# Designing an antibody Fv against rat galectin-3-binding protein

The target is the SRCR domain of rat galectin-3-binding protein: MRLVNGASASEGRVEIFYRGRWGTVCDNLWNLLDAHVVCRALGYENATQALSRAAFGPGKGPIMLDEVECTGNESSLANCSSLGWMVSHCGHEKDAGVVCS

The starting heavy (HC) and light (LC) chains, each numbered sequentially, are: VH: DVQLQESGPSLVKPSQTLSLTCSVTGDSIKYFQVSWIRKFPGNRLEYMGYVTFNGYSYYNPSLKSRISITRDTSKNQYYLDLNSVTTEDTATYYCANDEFEYWGQGTLVTVSA VL: DIVLTQSPATLSVTPGNSVSLSCRASQSISKNLHWYQQKSHESPRLLIKAASTLLSGIPSRFSGSGSGTDFTLSINSVETEDFGMYFCQQDLVDPLTFGGGTKLEIK

Predicted starting complex, target first:
Amino acid sequence: MRLVNGASASEGRVEIFYRGRWGTVCDNLWNLLDAHVVCRALGYENATQALSRAAFGPGKGPIMLDEVECTGNESSLANCSSLGWMVSHCGHEKDAGVVCS
Amino acid sequence: DVQLQESGPSLVKPSQTLSLTCSVTGDSIKYFQVSWIRKFPGNRLEYMGYVTFNGYSYYNPSLKSRISITRDTSKNQYYLDLNSVTTEDTATYYCANDEFEYWGQGTLVTVSA
Amino acid sequence: DIVLTQSPATLSVTPGNSVSLSCRASQSISKNLHWYQQKSHESPRLLIKAASTLLSGIPSRFSGSGSGTDFTLSINSVETEDFGMYFCQQDLVDPLTFGGGTKLEIK
């Protein structure tokens, strides 16, 4: 998992490596609890923002996760509720992002 | 809290460019992203497009050749330019955030000779 | 473009009665459907996100249901301040689109 196209390493579009490919996360239901899981998994304390609508620009590749609904305590996005891997109707104009602290 | 307010001319002549400004004030607006929506007579709403906090612009394909949405971060202002207007562009124009939780009051723009 | 069809176009109701407003999508949009209220001379007000999530500060008499193509906004015991226009909106696929609206008016 990585953050791409931010002004620093602590912010950017969320990208996930799955089955040999990098892909993005759709912003449907995207919220601060989901962002906390991302930021903590990357070694930051918490998120300060959950950003939608390709705020950090559109990515490429598959939409890896959609309708992610974390409790905020999961060790990674893979452990959160979602539609399942690579199940989405989203385009990259809906790529989710985070700002970590 | 966040407040948005549209400003610009209320009357524009056909073939001219309609130019509107959305002014954003409030707390924590560094990552604020603005959409433009218009409401035609007869209550039809149309999403026009948006600009991200980093200046990426996304447009409704129906307007793509005529629309420009930009921003000035130093002023917290977001701009809509719609070229080559016709009477069919008469509408109330709104700016809103990308999740549509905060809306400006709207400004009526009439396109008339 | 995804077309959202709202029905009825106008709904007349006596305050205190309950109503349901319909929104139908031209293709499945999962839960990516949002409801707005717009009173005369006001801006749209977001009521419900993601088909059924009531926003903070919105009265509990409002509720939303549905998934896929068929969605309903329900108002239990309509109050006089509830009269106005109601719009649904989808954000699954760009461009974002709105329904044609339902006018809720006093009977």

All structures and outcomes here are computed predictions, not measurements.

## HC Y58E

HC Y58 only grazes the target's R53, A54, G57 and P58, so what happens with a glutamate there?

Predicted affinity increases, and the change is kept. HC E58 rests against target E93, and HC Y56 picks up target A54. Pairing two acids is hardly an obvious gain, so the contacts leave this result unexplained.

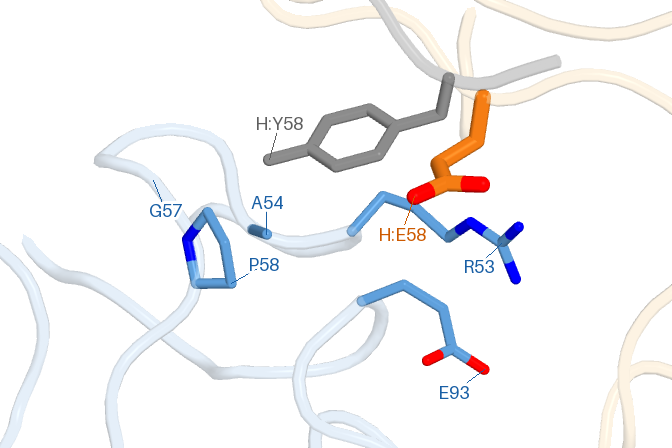
HC Y58E near target R53, A54, G57, P58 and E93, with the old side chain gray, the new one orange and target residues blue. Each close-up shows one of several predicted models, with close polar atoms joined by dashes; the discussion ignores those that don't recur across predictions.

## LC K31R

LC K31 lies against target L29 and forms a salt bridge with E69. Does it matter which base sits here?

Predicted affinity is essentially unchanged, and lysine stays. Arginine makes the same contacts, suggesting that either positive side chain serves.

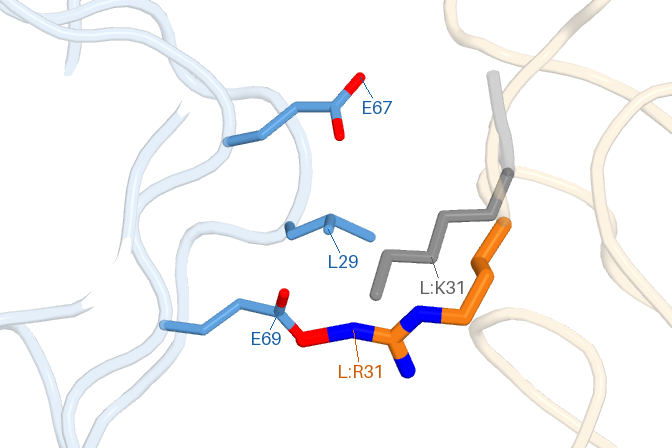
LC K31R near target L29, E67 and E69.

## HC Q33Y/Y56M and LC S30E

HC Q33 hydrogen-bonds to the target's S52 backbone and touches A55, HC Y56 contacts target A54 and P58, and LC S30 hydrogen-bonds to target E67. What follows from replacing all three?

The variant is a far poorer predicted binder and is dropped. It cannot be placed reliably on the target. Crowding at HC 33 or repulsion between LC E30 and target E67 could contribute, but neither is tested alone.

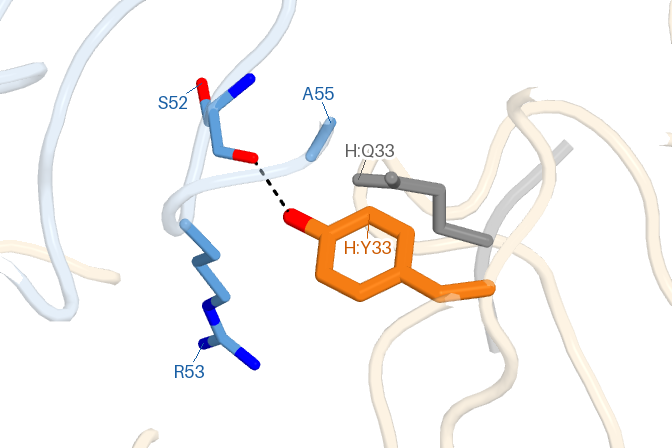
HC Q33Y near target S52, R53 and A55.

## HC N54K and LC K31R/D91S

HC N54 brushes target A55 and F56, LC K31 contacts target L29 and E69, and LC D91 hydrogen-bonds through its backbone to target K94. How does a more positive binder fare?

The modelled interface improves, and all three changes carry forward. HC K54 lies against target F56 and hydrogen-bonds to the N5 backbone. LC R31 retains the salt bridge, and LC S91 the backbone bond. Since LC K31R made little difference alone, the gain probably involves the other changes.

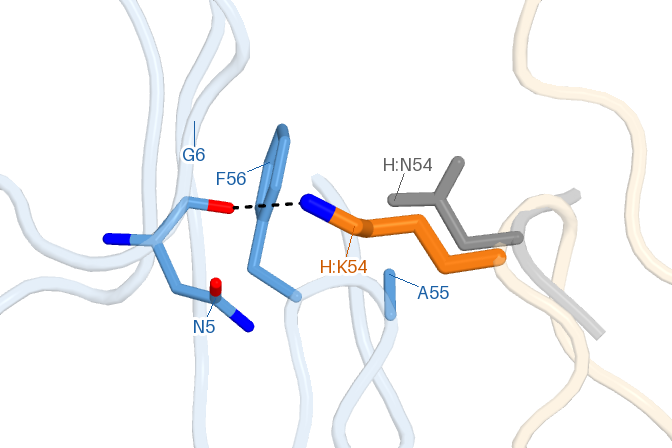
HC N54K near target N5, G6, A55 and F56.

## HC Y50D

HC Y50 leans on target R53 and hydrogen-bonds to the R53 backbone and to E93. How does aspartate compare?

Predicted affinity holds level, so tyrosine remains. HC D50 forms a salt bridge with target R53, while HC Y56 trades target A54 for N5 and G57. The new contacts may simply offset those lost.

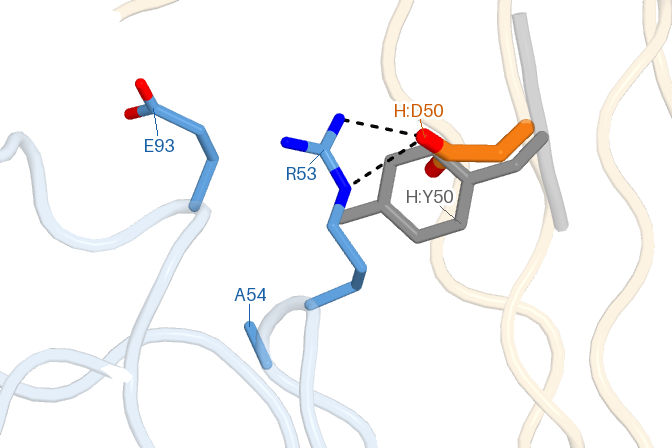
HC Y50D near target R53, A54 and E93.

## HC T52V and LC S30N/N32G/L96V

HC T52 touches target A55, and LC L96 skims target R53. LC S30 and N32 both hydrogen-bond to target E67, with LC N32 also contacting target N28. What do these four replacements do?

Predicted affinity falls sharply, and the variant is discarded. HC V52 and LC N30 preserve their contacts, but LC G32 and V96 have no lasting ones, and HC Q33 loses its packing against target A55. Removing the LC N32 side chain is a plausible, though unisolated, cause.

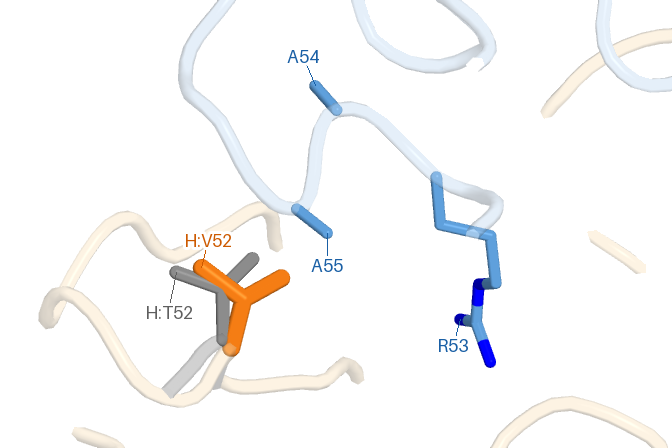
HC T52V near target R53, A54 and A55.

## HC T52V and LC S91Y/L96F

HC T52 contacts target A55, LC S91 makes its backbone bond to target K94, and LC L96 hardly reaches target R53. What comes of a valine and two aromatic rings?

This variant is a poorer predicted binder and is set aside. HC V52 still meets target A55, and LC F96 packs against target R53, but the bonds from LC 91 to target K94 and HC Q33 to target S52 disappear. The rings may displace the binder slightly, at a cost that new contacts from HC I29 and K30 do not repay.

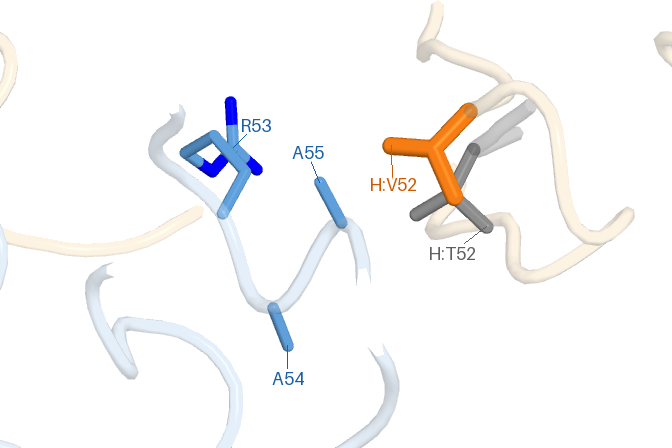
HC T52V beside target R53, A54 and A55.

## LC S30R/L92A/V93I/D94S

LC S30 hydrogen-bonds to target E67, and LC L92 grazes target N28, E67 and K94. LC V93 has no regular partner, while LC D94 sits near the like-charged target E93. Where does changing all four lead?

Predicted affinity is higher, making this the best design so far. LC R30 forms a salt bridge with target E67 and reaches L83, and LC S94 hydrogen-bonds to target E93. LC A92 and I93 make little or no contact. Better charge matching is the likely reason, though no single change can be credited.

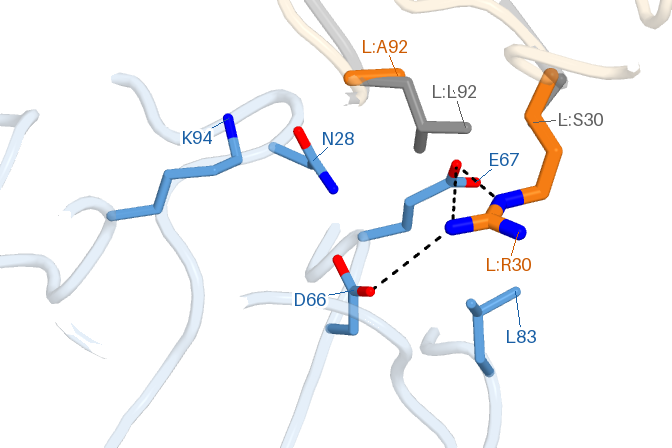
LC S30R/L92A near target N28, D66, E67, L83 and K94.

## LC L55E

LC L55 makes no sustained contact with the target. Does adding a charge there register?

The modelled interface is much the same, and leucine stays. Glutamate finds no partner either, presumably because the position is too distant.

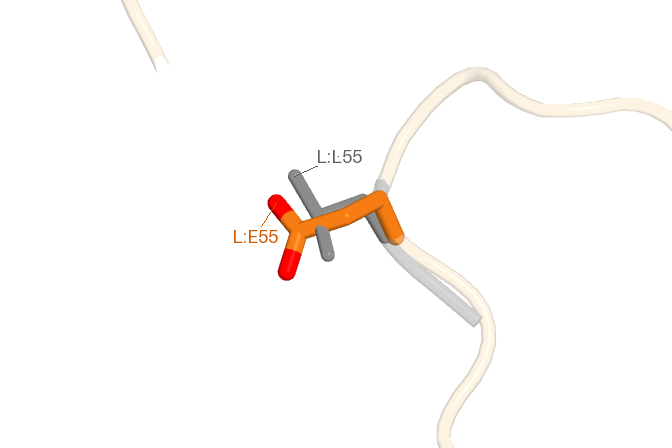
LC L55E, with no target residue close enough to draw.

## HC F100Y

HC F100 lightly touches target R53. What does an added hydroxyl do?

Predicted affinity hardly moves, so phenylalanine is retained. HC Y100 hydrogen-bonds to target R53, but HC D98 loses its backbone bond to that residue. One bond apparently replaces another.

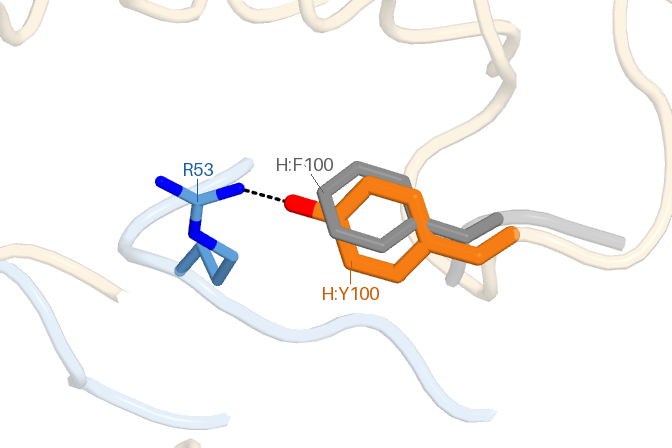
HC F100Y near target R53.

## HC Y50N and LC L96D

HC Y50 contacts target R53 and E93, while LC L96 only skirts target R53. How do two smaller, polar residues fare?

The pair is expected to enhance affinity and is adopted. LC D96 forms a salt bridge with target R53. HC N50 still touches that arginine but lacks the tyrosine's hydrogen bonds, and HC Y56 gains target N5, F56 and G57. Giving the arginine a countercharge may help, although an acid at HC 50 brought no net gain.

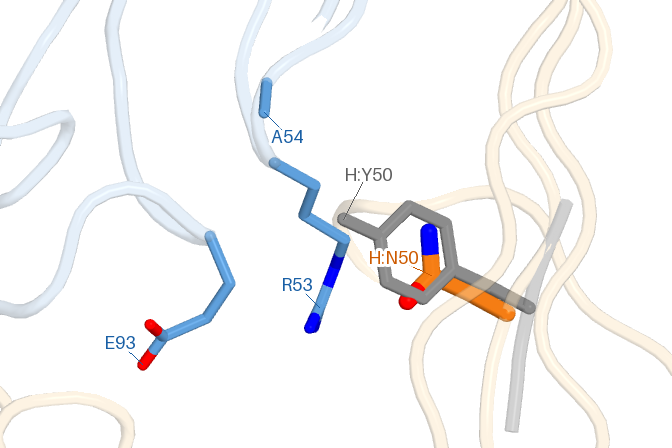
HC Y50N near target R53, A54 and E93.

## HC K54N and LC S94D

HC K54 engages the target's N5 backbone and F56, and LC S94 hydrogen-bonds to target E93. What happens when both revert to their starting residues?

The modelled interface deteriorates greatly, and both reversions are rejected. HC N54 bonds to the target's A55 backbone instead, while LC D94 and HC E58 both lie close to target E93. Clustered negative charge and the lysine's lost contacts could each be responsible.

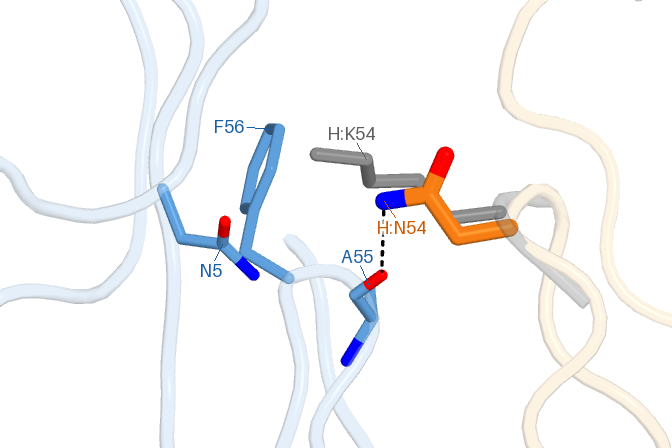
HC K54N near target N5, A55 and F56.

## HC N50T/Y56F and LC D96G

HC N50 touches target R53, with which LC D96 forms a salt bridge. HC Y56 hydrogen-bonds to target N5 and covers F56, G57 and P58. What is the effect of less polar replacements?

Predicted affinity decreases, so the best design so far stands. HC T50 still touches target R53, but HC F56 keeps only target G57, and LC G96 has no steady partner. HC E58 now pairs with target R53, apparently without making up for the losses.

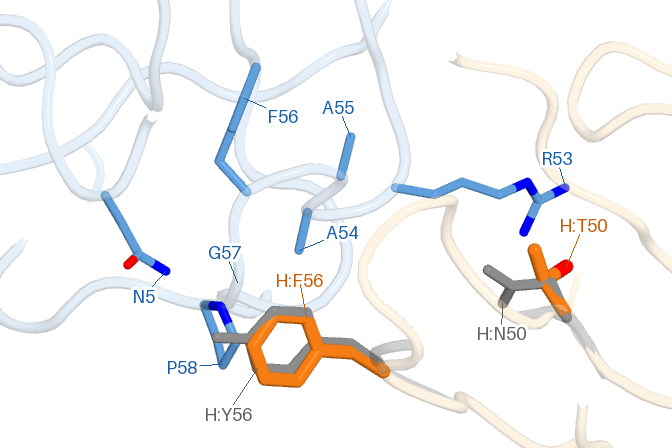
HC N50T/Y56F near target N5, R53, F56, G57 and P58.

## HC N50Y and LC N32H

HC N50 rests on target R53, while LC N32 contacts target N28 and hydrogen-bonds to E67. How do rings behave at these positions?

Predicted affinity is about equal, and neither change is kept. HC Y50 regains its hydrogen bonds, as HC Y56 exchanges target N5, F56 and G57 for A54. LC H32 preserves the asparagine's contacts and adds target L29. This hints that the earlier paired gain owed more to LC D96 than to HC N50.

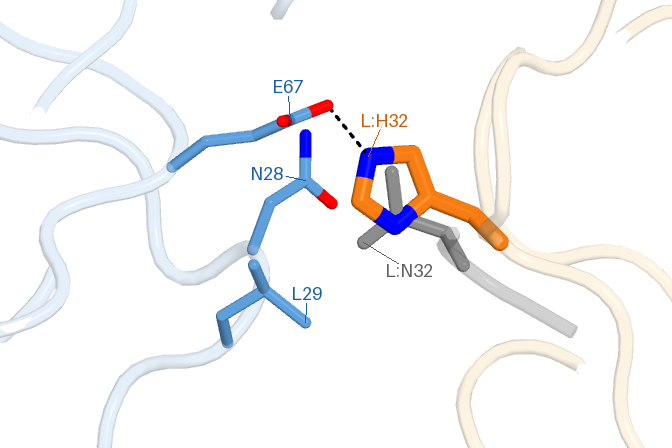
LC N32H near target N28, L29 and E67.

## HC F53W and LC R30Y/N32S/A50G

HC F53 packs against target A55 and F56, and LC R30 forms salt bridges with target D66 and E67. LC N32 engages target N28 and E67, and LC A50 brushes target L29. What results from altering both chains here?

These changes are expected to reduce affinity greatly and are abandoned. The binder docks differently: HC W53 meets target D66, L83, S88 and H89, while LC Y30 lands on target L51, F56 and V99. LC S32 and G50 make little or no contact. Losing the partners of the target's acidic loop may have undone the original orientation.

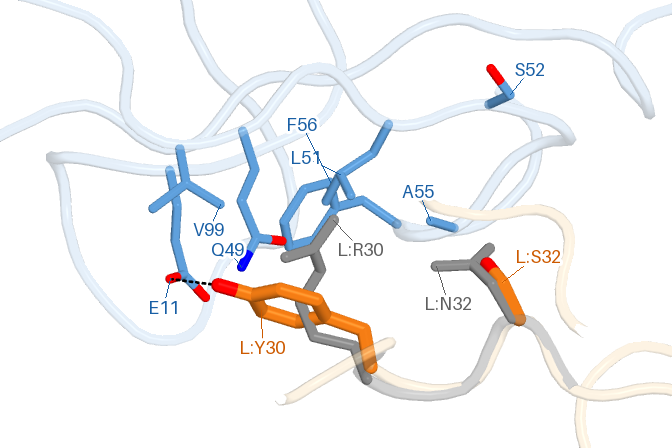
LC R30Y/N32S near target L51, S52, A55, F56 and V99, with the old binder laid onto the new pose.

## HC Y31S/F53E/D98A

HC Y31 hydrogen-bonds to target E11 and packs against Q49, L51 and V99. HC F53 covers target A55 and F56, and HC D98 contacts target R53, including through a backbone bond. What happens when all three are replaced?

Predicted affinity is far lower, and the changes are declined. The binder shifts, with HC S31 touching only target L51, HC E53 out of contact and HC A98 barely reaching target R53. Stripping both rings from a largely hydrophobic patch probably contributes.

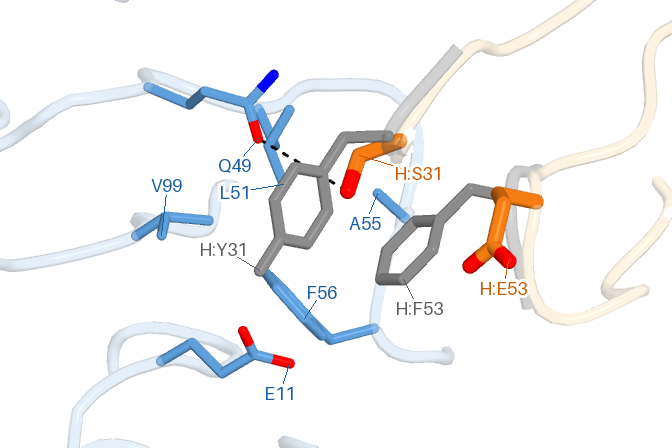
HC Y31S/F53E near target E11, Q49, L51, A55, F56 and V99.

## What this target wants from a binder

The best design overall carries HC Y50N/N54K/Y58E and LC S30R/K31R/D91S/L92A/V93I/D94S/L96D. It is a far better predicted binder than the start, with a confidently modelled interface.

Its sequences are: VH: DVQLQESGPSLVKPSQTLSLTCSVTGDSIKYFQVSWIRKFPGNRLEYMGNVTFKGYSEYNPSLKSRISITRDTSKNQYYLDLNSVTTEDTATYYCANDEFEYWGQGTLVTVSA VL: DIVLTQSPATLSVTPGNSVSLSCRASQSIRRNLHWYQQKSHESPRLLIKAASTLLSGIPSRFSGSGSGTDFTLSINSVETEDFGMYFCQQSAISPDTFGGGTKLEIK

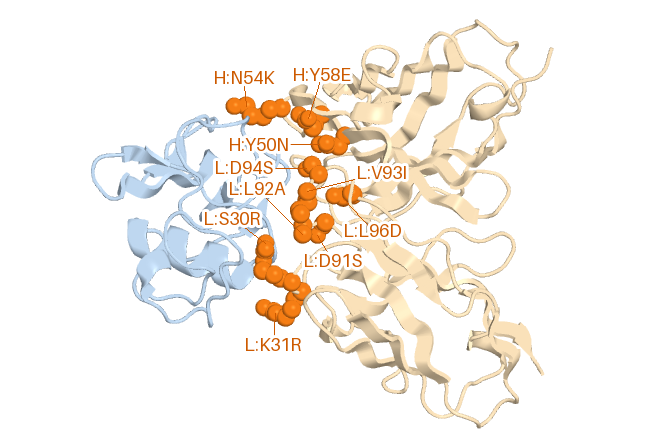
The final complex, with the target pale blue, the binder pale orange and side chains that differ from the start as orange spheres.

The predictions favor matching charges locally, although most changes were tested in groups. Target D66, E67 and E69 suit bases at LC 30 and 31, with a hydrogen-bonding side chain at LC 32. Target R53 suits an acid at LC 96, alongside HC Y47, D98 and F100, while HC 50 tolerates several side chains. Near target E93 and K94, small neutral residues at LC 94 and 91 are favored. HC E58 is a favorable but unexplained exception beside target E93.

Along the target's L51, V99 and A55–P58 surface, the predictions favor aromatics at HC 31, 53 and 56, with HC Q33 and K54 bonding to the target backbone. They argue against combinations that remove those rings, strip the LC 32 side chain, add bulk at HC 33 or LC 91, or put acids at LC 30 or 94.